Side-Chain Replacements in a Minibinder Against a Bacterial Hotdog Fold Thioesterase

Target, a bacterial hotdog fold thioesterase: MNKTFDINKINNINSKTMVGHIGIEILKANKEFVSGRMPVDKRTIQPFGLLHGGASVAFAESLGSFAGSLHINWKKEAVVGVEINANHLKSVRSGWVFGKATPKKIGRKIHVWNIDITNENKELICVSRLTLAIINQKKIKEATNERKN

Starting binder: HLSPADAAELWYERQKRRILRQGPAGDPEVREALQELDLEYYAMYMEIKQAERAEEEEEEEEQ

Co-folded model of the target and the binder:
């Protein structure tokens, strides 16, 4: 098979969401890990010009949630964030930060993902852990669709 | 008639079976092909869901 999936198909989907608004890009994804980058610029800085810790957390949650979603049946299940924590270890003023989500546990009802975020010099700037719940999609038998058809 | 999401799922399952005929899931080349297929299916599914939401919003605005 001579196929290489264009990861920008994922980034195009995200362009209409918060993930795209703050410039997060997925770089590589499979069932073993997801990696990405986020710009350090006016979309992601706090008032003194440093990367906002909350932006780092949003980045971590985005990577971990996408990583978890690759392990479920999207017609029957959904990934829901339960808890995220983060320790901010180093300031960043410009350029890019890079994240990698790797699993700590991929269970039937609970995932735990580790996300490490580094600067352009590969120095660790944030460590994060995300807990996801896997829930069943509800069937909407009395849909709010009031149209005929 | 099949919904677009159901059609995408059938397509995914057919492709998965074709890949698994080439070798076991543990074969590195087969593993890579399955991983690429999973990403393609994810993109198809999410595009379908985004399109469904856009149609629902247009119908609501016309009321």
């Amino acid at each position: 098979m001579n196929k290489t999936f264009d990861i920008n198909k994922i980034n195009n989907i995200n362009s209409k969401t918060m993930v795209g608004h703050i410039g997060i890009e997925i770089l590589k994804a499979n069932k073993e890990f997801v990696s990405g980058r986020m710009p350090v610029d006016k979309r992601t800085i706090q008032p003194f010009g440093l990367l906002h810790g909350g932006a780092s957390v949003a980045f971590a949650e985005s990577l971990g949630s996408f990583a978890g979603s690759l392990h479920i049946n999207w017609k029957k299940e959904a990934v829901v964030g339960v808890e995220i924590n983060a320790n901010h270890l180093k300031s960043v003023r410009s350029g890019w930060v890079f994240g990698k989500a790797t699993p700590k546990k991929i269970g039937r009802k609970i995932h735990v993902w580790n996300i490490d975020i580094t600067n352009e010099n590969k120095e660790l700037i944030c460590v994060s852990r995300l807990t996801l719940a896997i829930i069943n999609q509800k069937k909407i038998k009395e849909a709010t669709n009031e149209r005929k058809n | 008639h099949l919904s677009p999401a159901d059609a995408a799922e059938l397509w995914y399952e057919r492709q998965k079976r074709r890949i698994l005929r080439q070798g076991p899931a543990g074969d590195p080349e087969v593993r890579e092909a399955l991983q690429e297929l999973d990403l393609e299916y994810y993109a198809m599914y999410m595009e379908i869901k985004q399109a469904e939401r856009a149609e629902e919003e247009e119908e609501e605005e016309e009321q």

All structures and binding outcomes below were predicted by computer, and none was measured.

1. Predicted affinity after L39A+Y42L was greatly reduced relative to the starting binder, which remained the reference. On the binder's second helix, Leu39 had nestled against target Phe5, Ala29 and Leu70, and Tyr42 against Ile10, Phe66, Leu70 and Trp74. The mutant could not be placed reliably. Both replacements shortened side chains, probably leaving this hydrophobic surface poorly covered, though their separate effects were unknown.

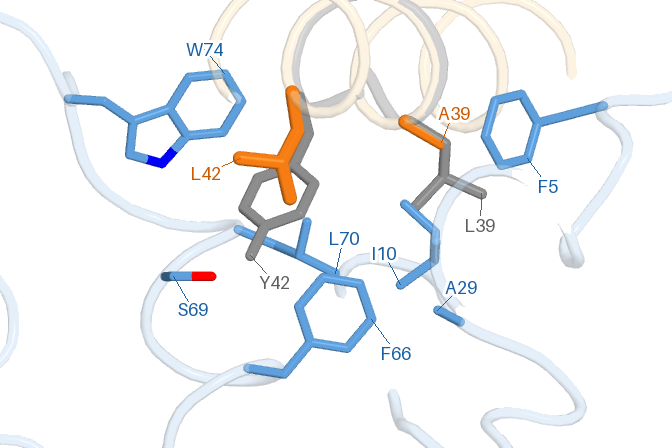
L39A+Y42L overlaid on the reference pose near target Phe5, Leu70 and Trp74, with old side chains gray, new ones orange and target residues blue. Each close-up shows one of several predicted models, with close polar atoms joined by dashes; the text goes by what most predictions agree on, which may be fewer bonds.

2. When Y41W+E59A was introduced, predicted binding held about steady. Binder Trp41 lay against target Trp74, as Tyr41 had, so the larger ring found no new partner. Position 59, far along the second helix, made no lasting contact before or after. Neither replacement was kept.

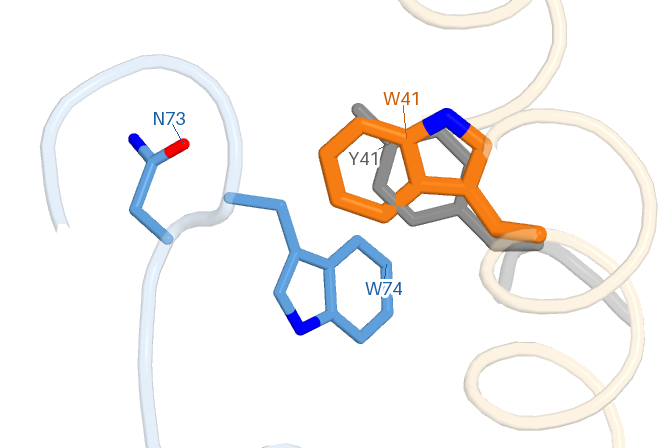
Y41W beside target Asn73 and Trp74.

3. Once E9A+E59K was introduced, the modelled interaction persisted essentially unaltered, and the reference stood. Glu9, on the binder's first helix, had rested against target Lys75 and formed a salt bridge with it. Alanine only grazed that lysine, and position 59 stayed free. Binder Gln35 also lost contact with target Asn30, and binder Tyr45 its hydrogen bond to the Trp74 backbone. These polar contacts therefore appeared dispensable.

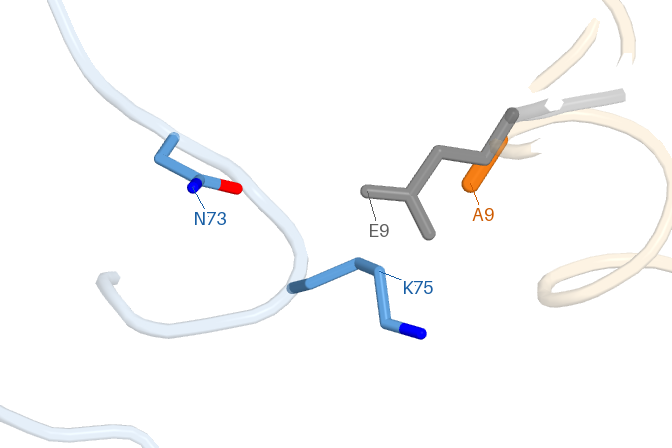
E9A beside target Asn73 and Lys75.

4. Predicted affinity after Y45D+Q63N was reduced, and the mutant, which had no dependable pose, was set aside. Binder Tyr45 had lain against Trp74 and Lys75 in a target loop while hydrogen-bonding to the Trp74 backbone. Short, charged aspartate could hardly supply that aromatic surface. This was the likelier cause, since the binder's terminal Gln63 had made no lasting contact.

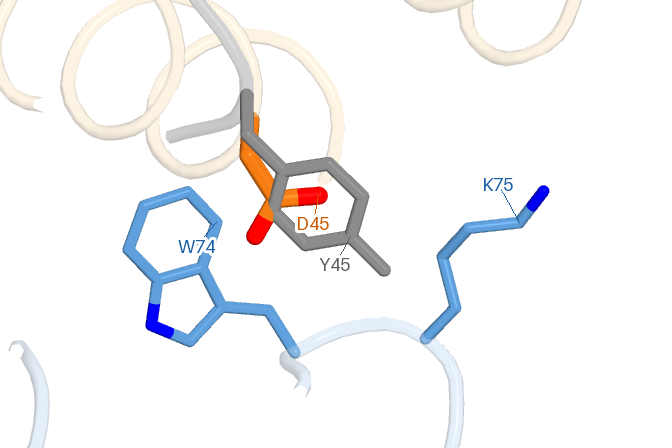
Y45D with target Trp74 and Lys75.

5. With E9Y+E36I, predicted binding stayed about level. Binder Tyr9 still leaned on target Lys75 but could not form the salt bridge. On the second helix, Ile36 kept the contact Glu36 had made with target Phe5 and added Thr4. Either these changes mattered little or they offset each other, and the reference was retained.

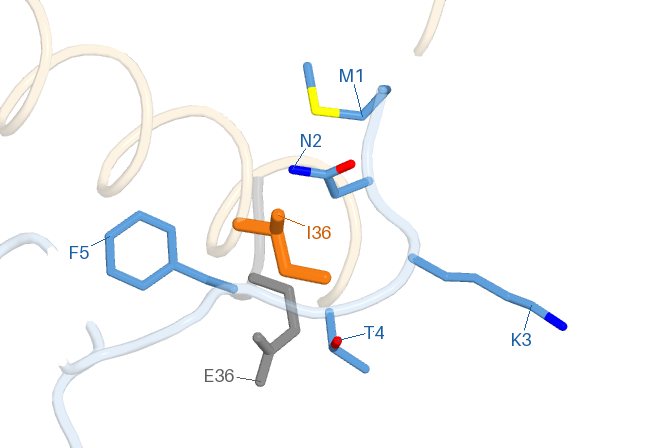
E36I beside target residues Met1 to Phe5.

6. Once D6L+E40L was introduced, the modelled interaction weakened sharply, leaving no trustworthy pose and the reference in place. Binder Asp6 had formed a salt bridge with target Lys75, while binder Glu40 had paired with target Lys9 and touched Phe5. Leucine could preserve nonpolar contact but neither charge pair. Lost electrostatic complementarity was a plausible cause, although it could not be assigned to one position.

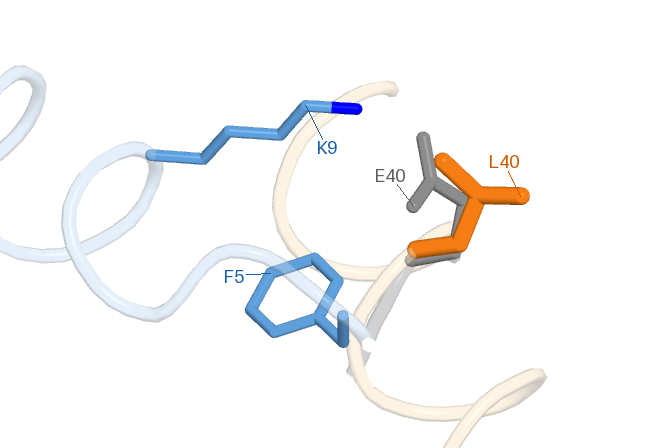
E40L overlaid on the reference pose beside target Phe5 and Lys9.

7. Predicted affinity after Q50L+E59D was essentially unchanged. Binder Gln50 had hydrogen-bonded to the backbone of target Ile13, whereas leucine, lacking a polar side chain, merely brushed that residue. Position 59 again had no partner. The hydrogen bond seemed to contribute little, and neither replacement was adopted.

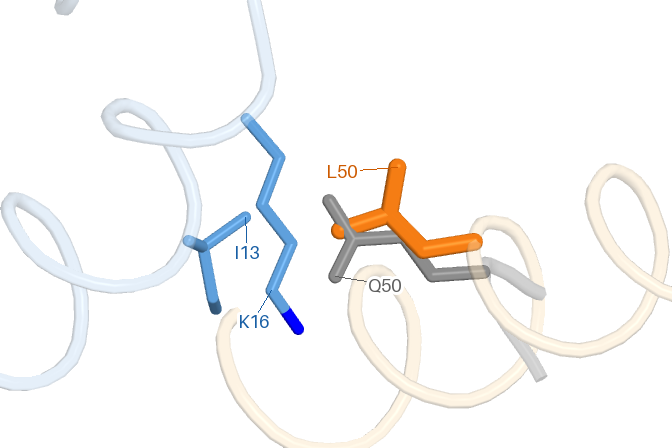
Q50L near target Ile13 and Lys16.

8. When E56K+E60A was introduced, predicted binding remained much the same, as did the reference. Both positions lay toward the acidic end of the binder's second helix, and neither engaged the target steadily before or after. Reversing one charge and removing another apparently mattered little so far from the contact surface.

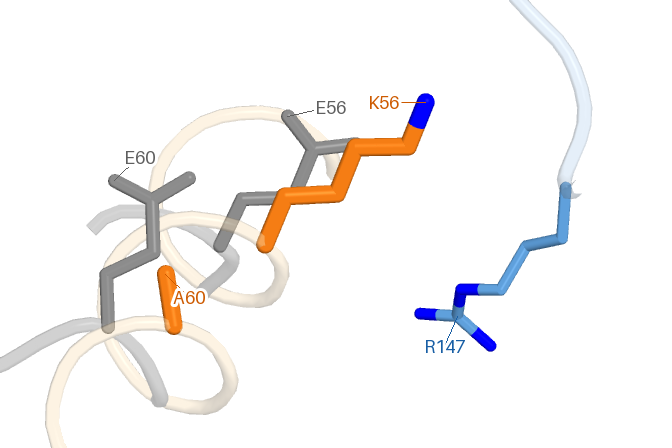
E56K+E60A, shown with target Arg147.

9. Once E40G+Q50E was introduced, the modelled interaction weakened greatly, and the mutant was discarded without a reliable pose. Glycine removed the side chain through which binder Glu40 met target Phe5 and Lys9, and it also tends to destabilize helices. Glutamate at binder position 50 lacked the amide that had bonded to the Ile13 backbone. Mutant 7 had tolerated losing that bond, so suspicion fell on Glu40, also replaced in mutant 6, though a penalty from the new charge remained possible.

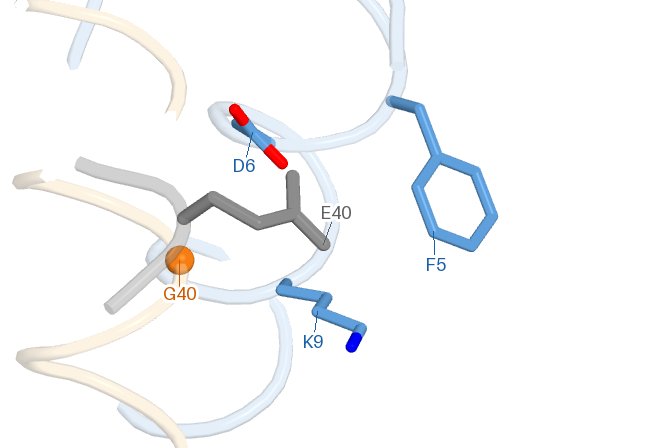
E40G with target Phe5, Asp6 and Lys9.

10. Predicted affinity after Q35D+A43V was improved, and this mutant became the reference. On the binder's second helix, Ala43 had touched only target Phe5, whereas valine also reached Lys9 and Ile13. Binder Asp35 met target Asn30 as glutamine had, while the salt bridge from binder Arg31 to target Glu32 disappeared. Fuller packing by the branched valine was a reasonable explanation, but the replacements were not tested separately.

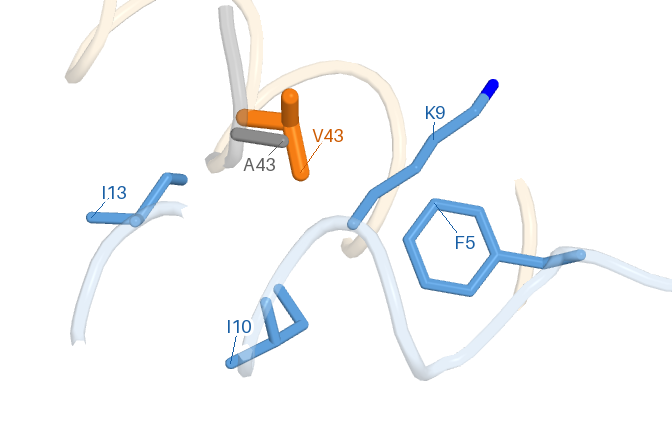
A43V among target Phe5, Lys9, Ile10 and Ile13.

11. With L39P+Y45M, predicted binding was much looser, and no convincing pose emerged. Proline at binder position 39 probably distorted the helix as well as giving up leucine's fit against target Phe5, Ala29 and Leu70. Methionine at 45 lacked the ring and hydroxyl that tyrosine had presented to target Trp74. Either could have been responsible, and both were dropped.

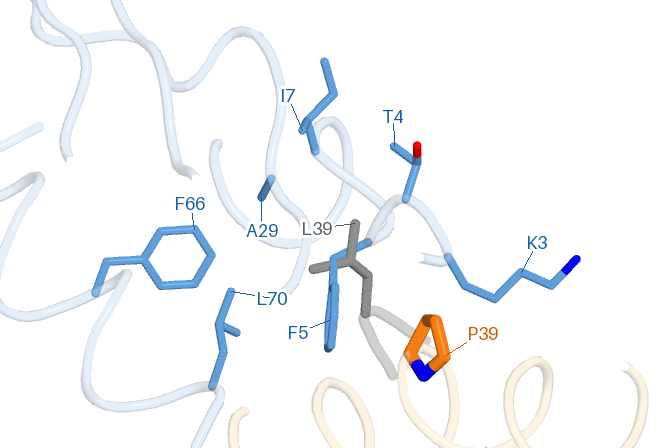
L39P near target Phe5, Ala29, Phe66 and Leu70.

12. Once A5Y+E36W was introduced, the modelled interaction persisted at about the same strength. On the binder's first helix, Ala5 had skimmed target Lys75, and tyrosine made no lasting contact there. Binder Trp36 touched target Thr4 and Phe5, just as glutamate did in the reference. Binder Glu9 and Tyr45 no longer nestled against Lys75. The added aromatic bulk brought no evident benefit and was not kept.

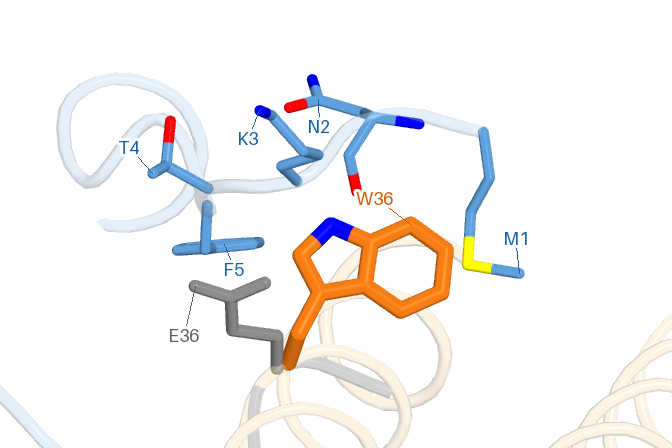
E36W beside target residues Met1 to Phe5.

13. Predicted affinity after L39F+Y45P was greatly reduced, and the reference stood. The mutant's position on the target was uncertain. Although hydrophobic, phenylalanine may have been too bulky for the space binder Leu39 occupied among target Phe5, Ala29 and Leu70. Proline at 45, however, both removed the tyrosine that met target Trp74 and threatened the helix, so it alone might have explained the loss.

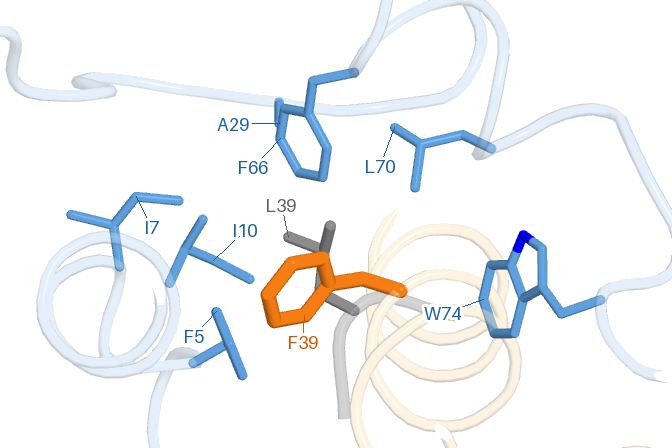
L39F overlaid on the reference pose near target Phe5, Ala29 and Leu70.

14. When L39R+Y45M was introduced, predicted binding was far looser, with no credible pose, and the mutant was rejected. Arginine put a charge where binder Leu39 had met nonpolar target side chains, a probably costly mismatch. Methionine again displaced the tyrosine beside target Trp74. Because mutant 11 shared Y45M, the two results could not establish how much position 39 contributed.

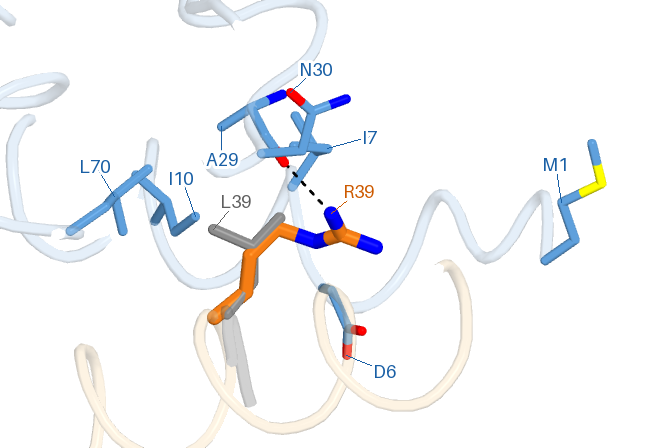
L39R near target Ile7, Ile10, Ala29 and Leu70.

15. Once D35Q+D38I was introduced, the modelled interaction was little altered, and the reference was retained. Restored binder Gln35 still touched target Asn30. Binder position 38 exchanged its salt bridge with target Lys31 for a nonpolar contact with Trp74, and binder Gln50 regained its hydrogen bond to the Ile13 backbone. The result suggested that position 38 did not need a charge and that Asp35 was not essential.

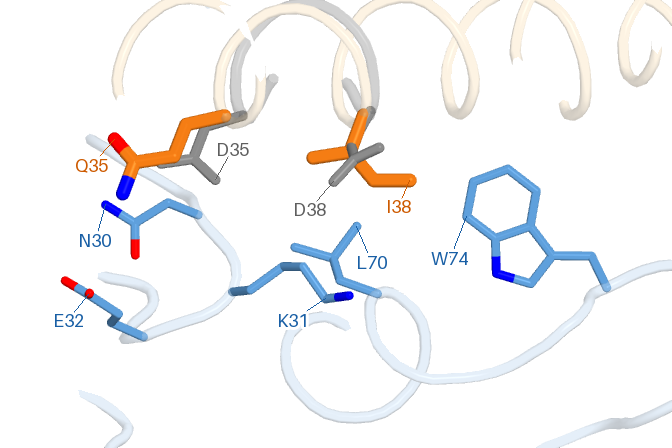
D35Q+D38I near target Asn30, Lys31, Leu70 and Trp74.

16. Predicted affinity after R31K+E36N was improved, making this mutant the reference. Binder Lys31 formed a salt bridge with target Glu32, where arginine had lost steady contact. Binder Asn36 kept the contacts with target Thr4 and Phe5 and added hydrogen bonds to the backbone of Asn2 and Lys3, which isoleucine and tryptophan had not offered. Binder Gln22 also reached target Met1. Together these gains apparently outweighed a new close approach between like charges, binder Asp35 and target Glu32.

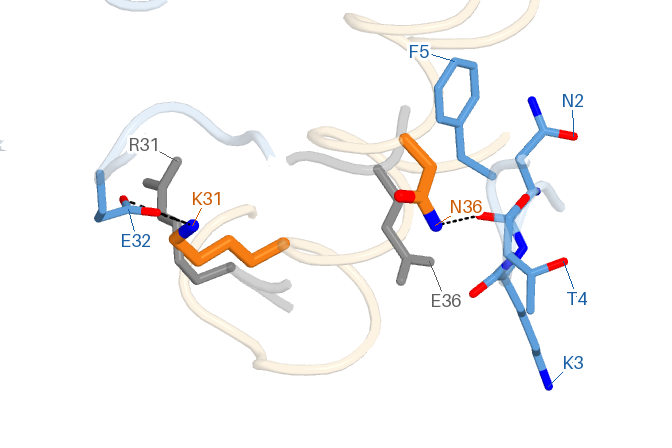
R31K+E36N with target Asn2, Lys3, Thr4, Phe5 and Glu32.

17. With D38L+M46Q, predicted binding was tighter, and both replacements were kept. Binder Leu38 gave up the aspartate's salt bridge with target Lys31 but nestled against that lysine, Leu70 and Trp74. Isoleucine in mutant 15 had reached only Trp74, so leucine's shape may have suited the site better. Binder Gln46 touched target Ile13 as methionine had, and binder Glu32 gained contact with target Lys3. The broader hydrophobic packing offered the clearer explanation, although it was not isolated.

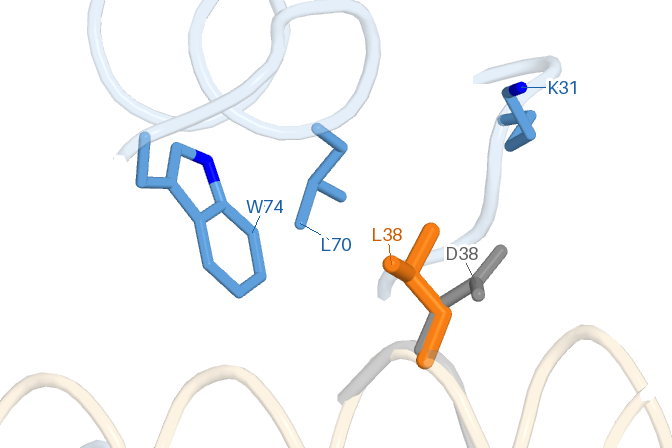
D38L against target Lys31, Leu70 and Trp74.

Mutant 17 was the best design overall. It carried R31K+Q35D+E36N+D38L+A43V+M46Q, had a confidently modelled interface, and was predicted to bind far better than the starting binder.

Final binder: HLSPADAAELWYERQKRRILRQGPAGDPEVKEALDNLLLEYYVMYQEIKQAERAEEEEEEEEQ

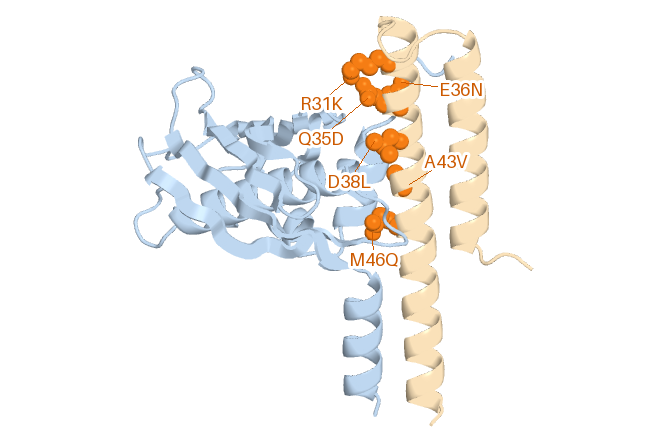
The final complex, with the target pale blue, the binder pale orange and side chains that differ from the start as orange spheres.

The predictions favored a binder whose second helix covered the target's hydrophobic surface with closely fitting side chains. At the center were binder Leu39 against target Phe5, Ala29 and Leu70, and the aromatic Tyr42 and Tyr45 against Trp74, with Tyr42 also reaching Ile10 and Phe66. Medium-sized aliphatic residues extended this core, with binder Leu38 facing target Leu70 and Trp74, and Val43 facing Phe5 and Ile13.

Around the core, the favored binder residues were polar: an acid at 40 for target Lys9, a short amide at 36 for the target's N-terminal backbone, and lysine at 31 for target Glu32. Binder Asp6, paired with target Lys75, was prudent to retain. All these preferences were inferred from paired replacements.

The predictions argued against shrinking the core side chains, placing charge or proline among them, or removing Glu40. Larger aromatics at binder positions 5, 36 and 41 brought no evident gain, nor did the changes tried at 9 and 50 or in the acidic tail.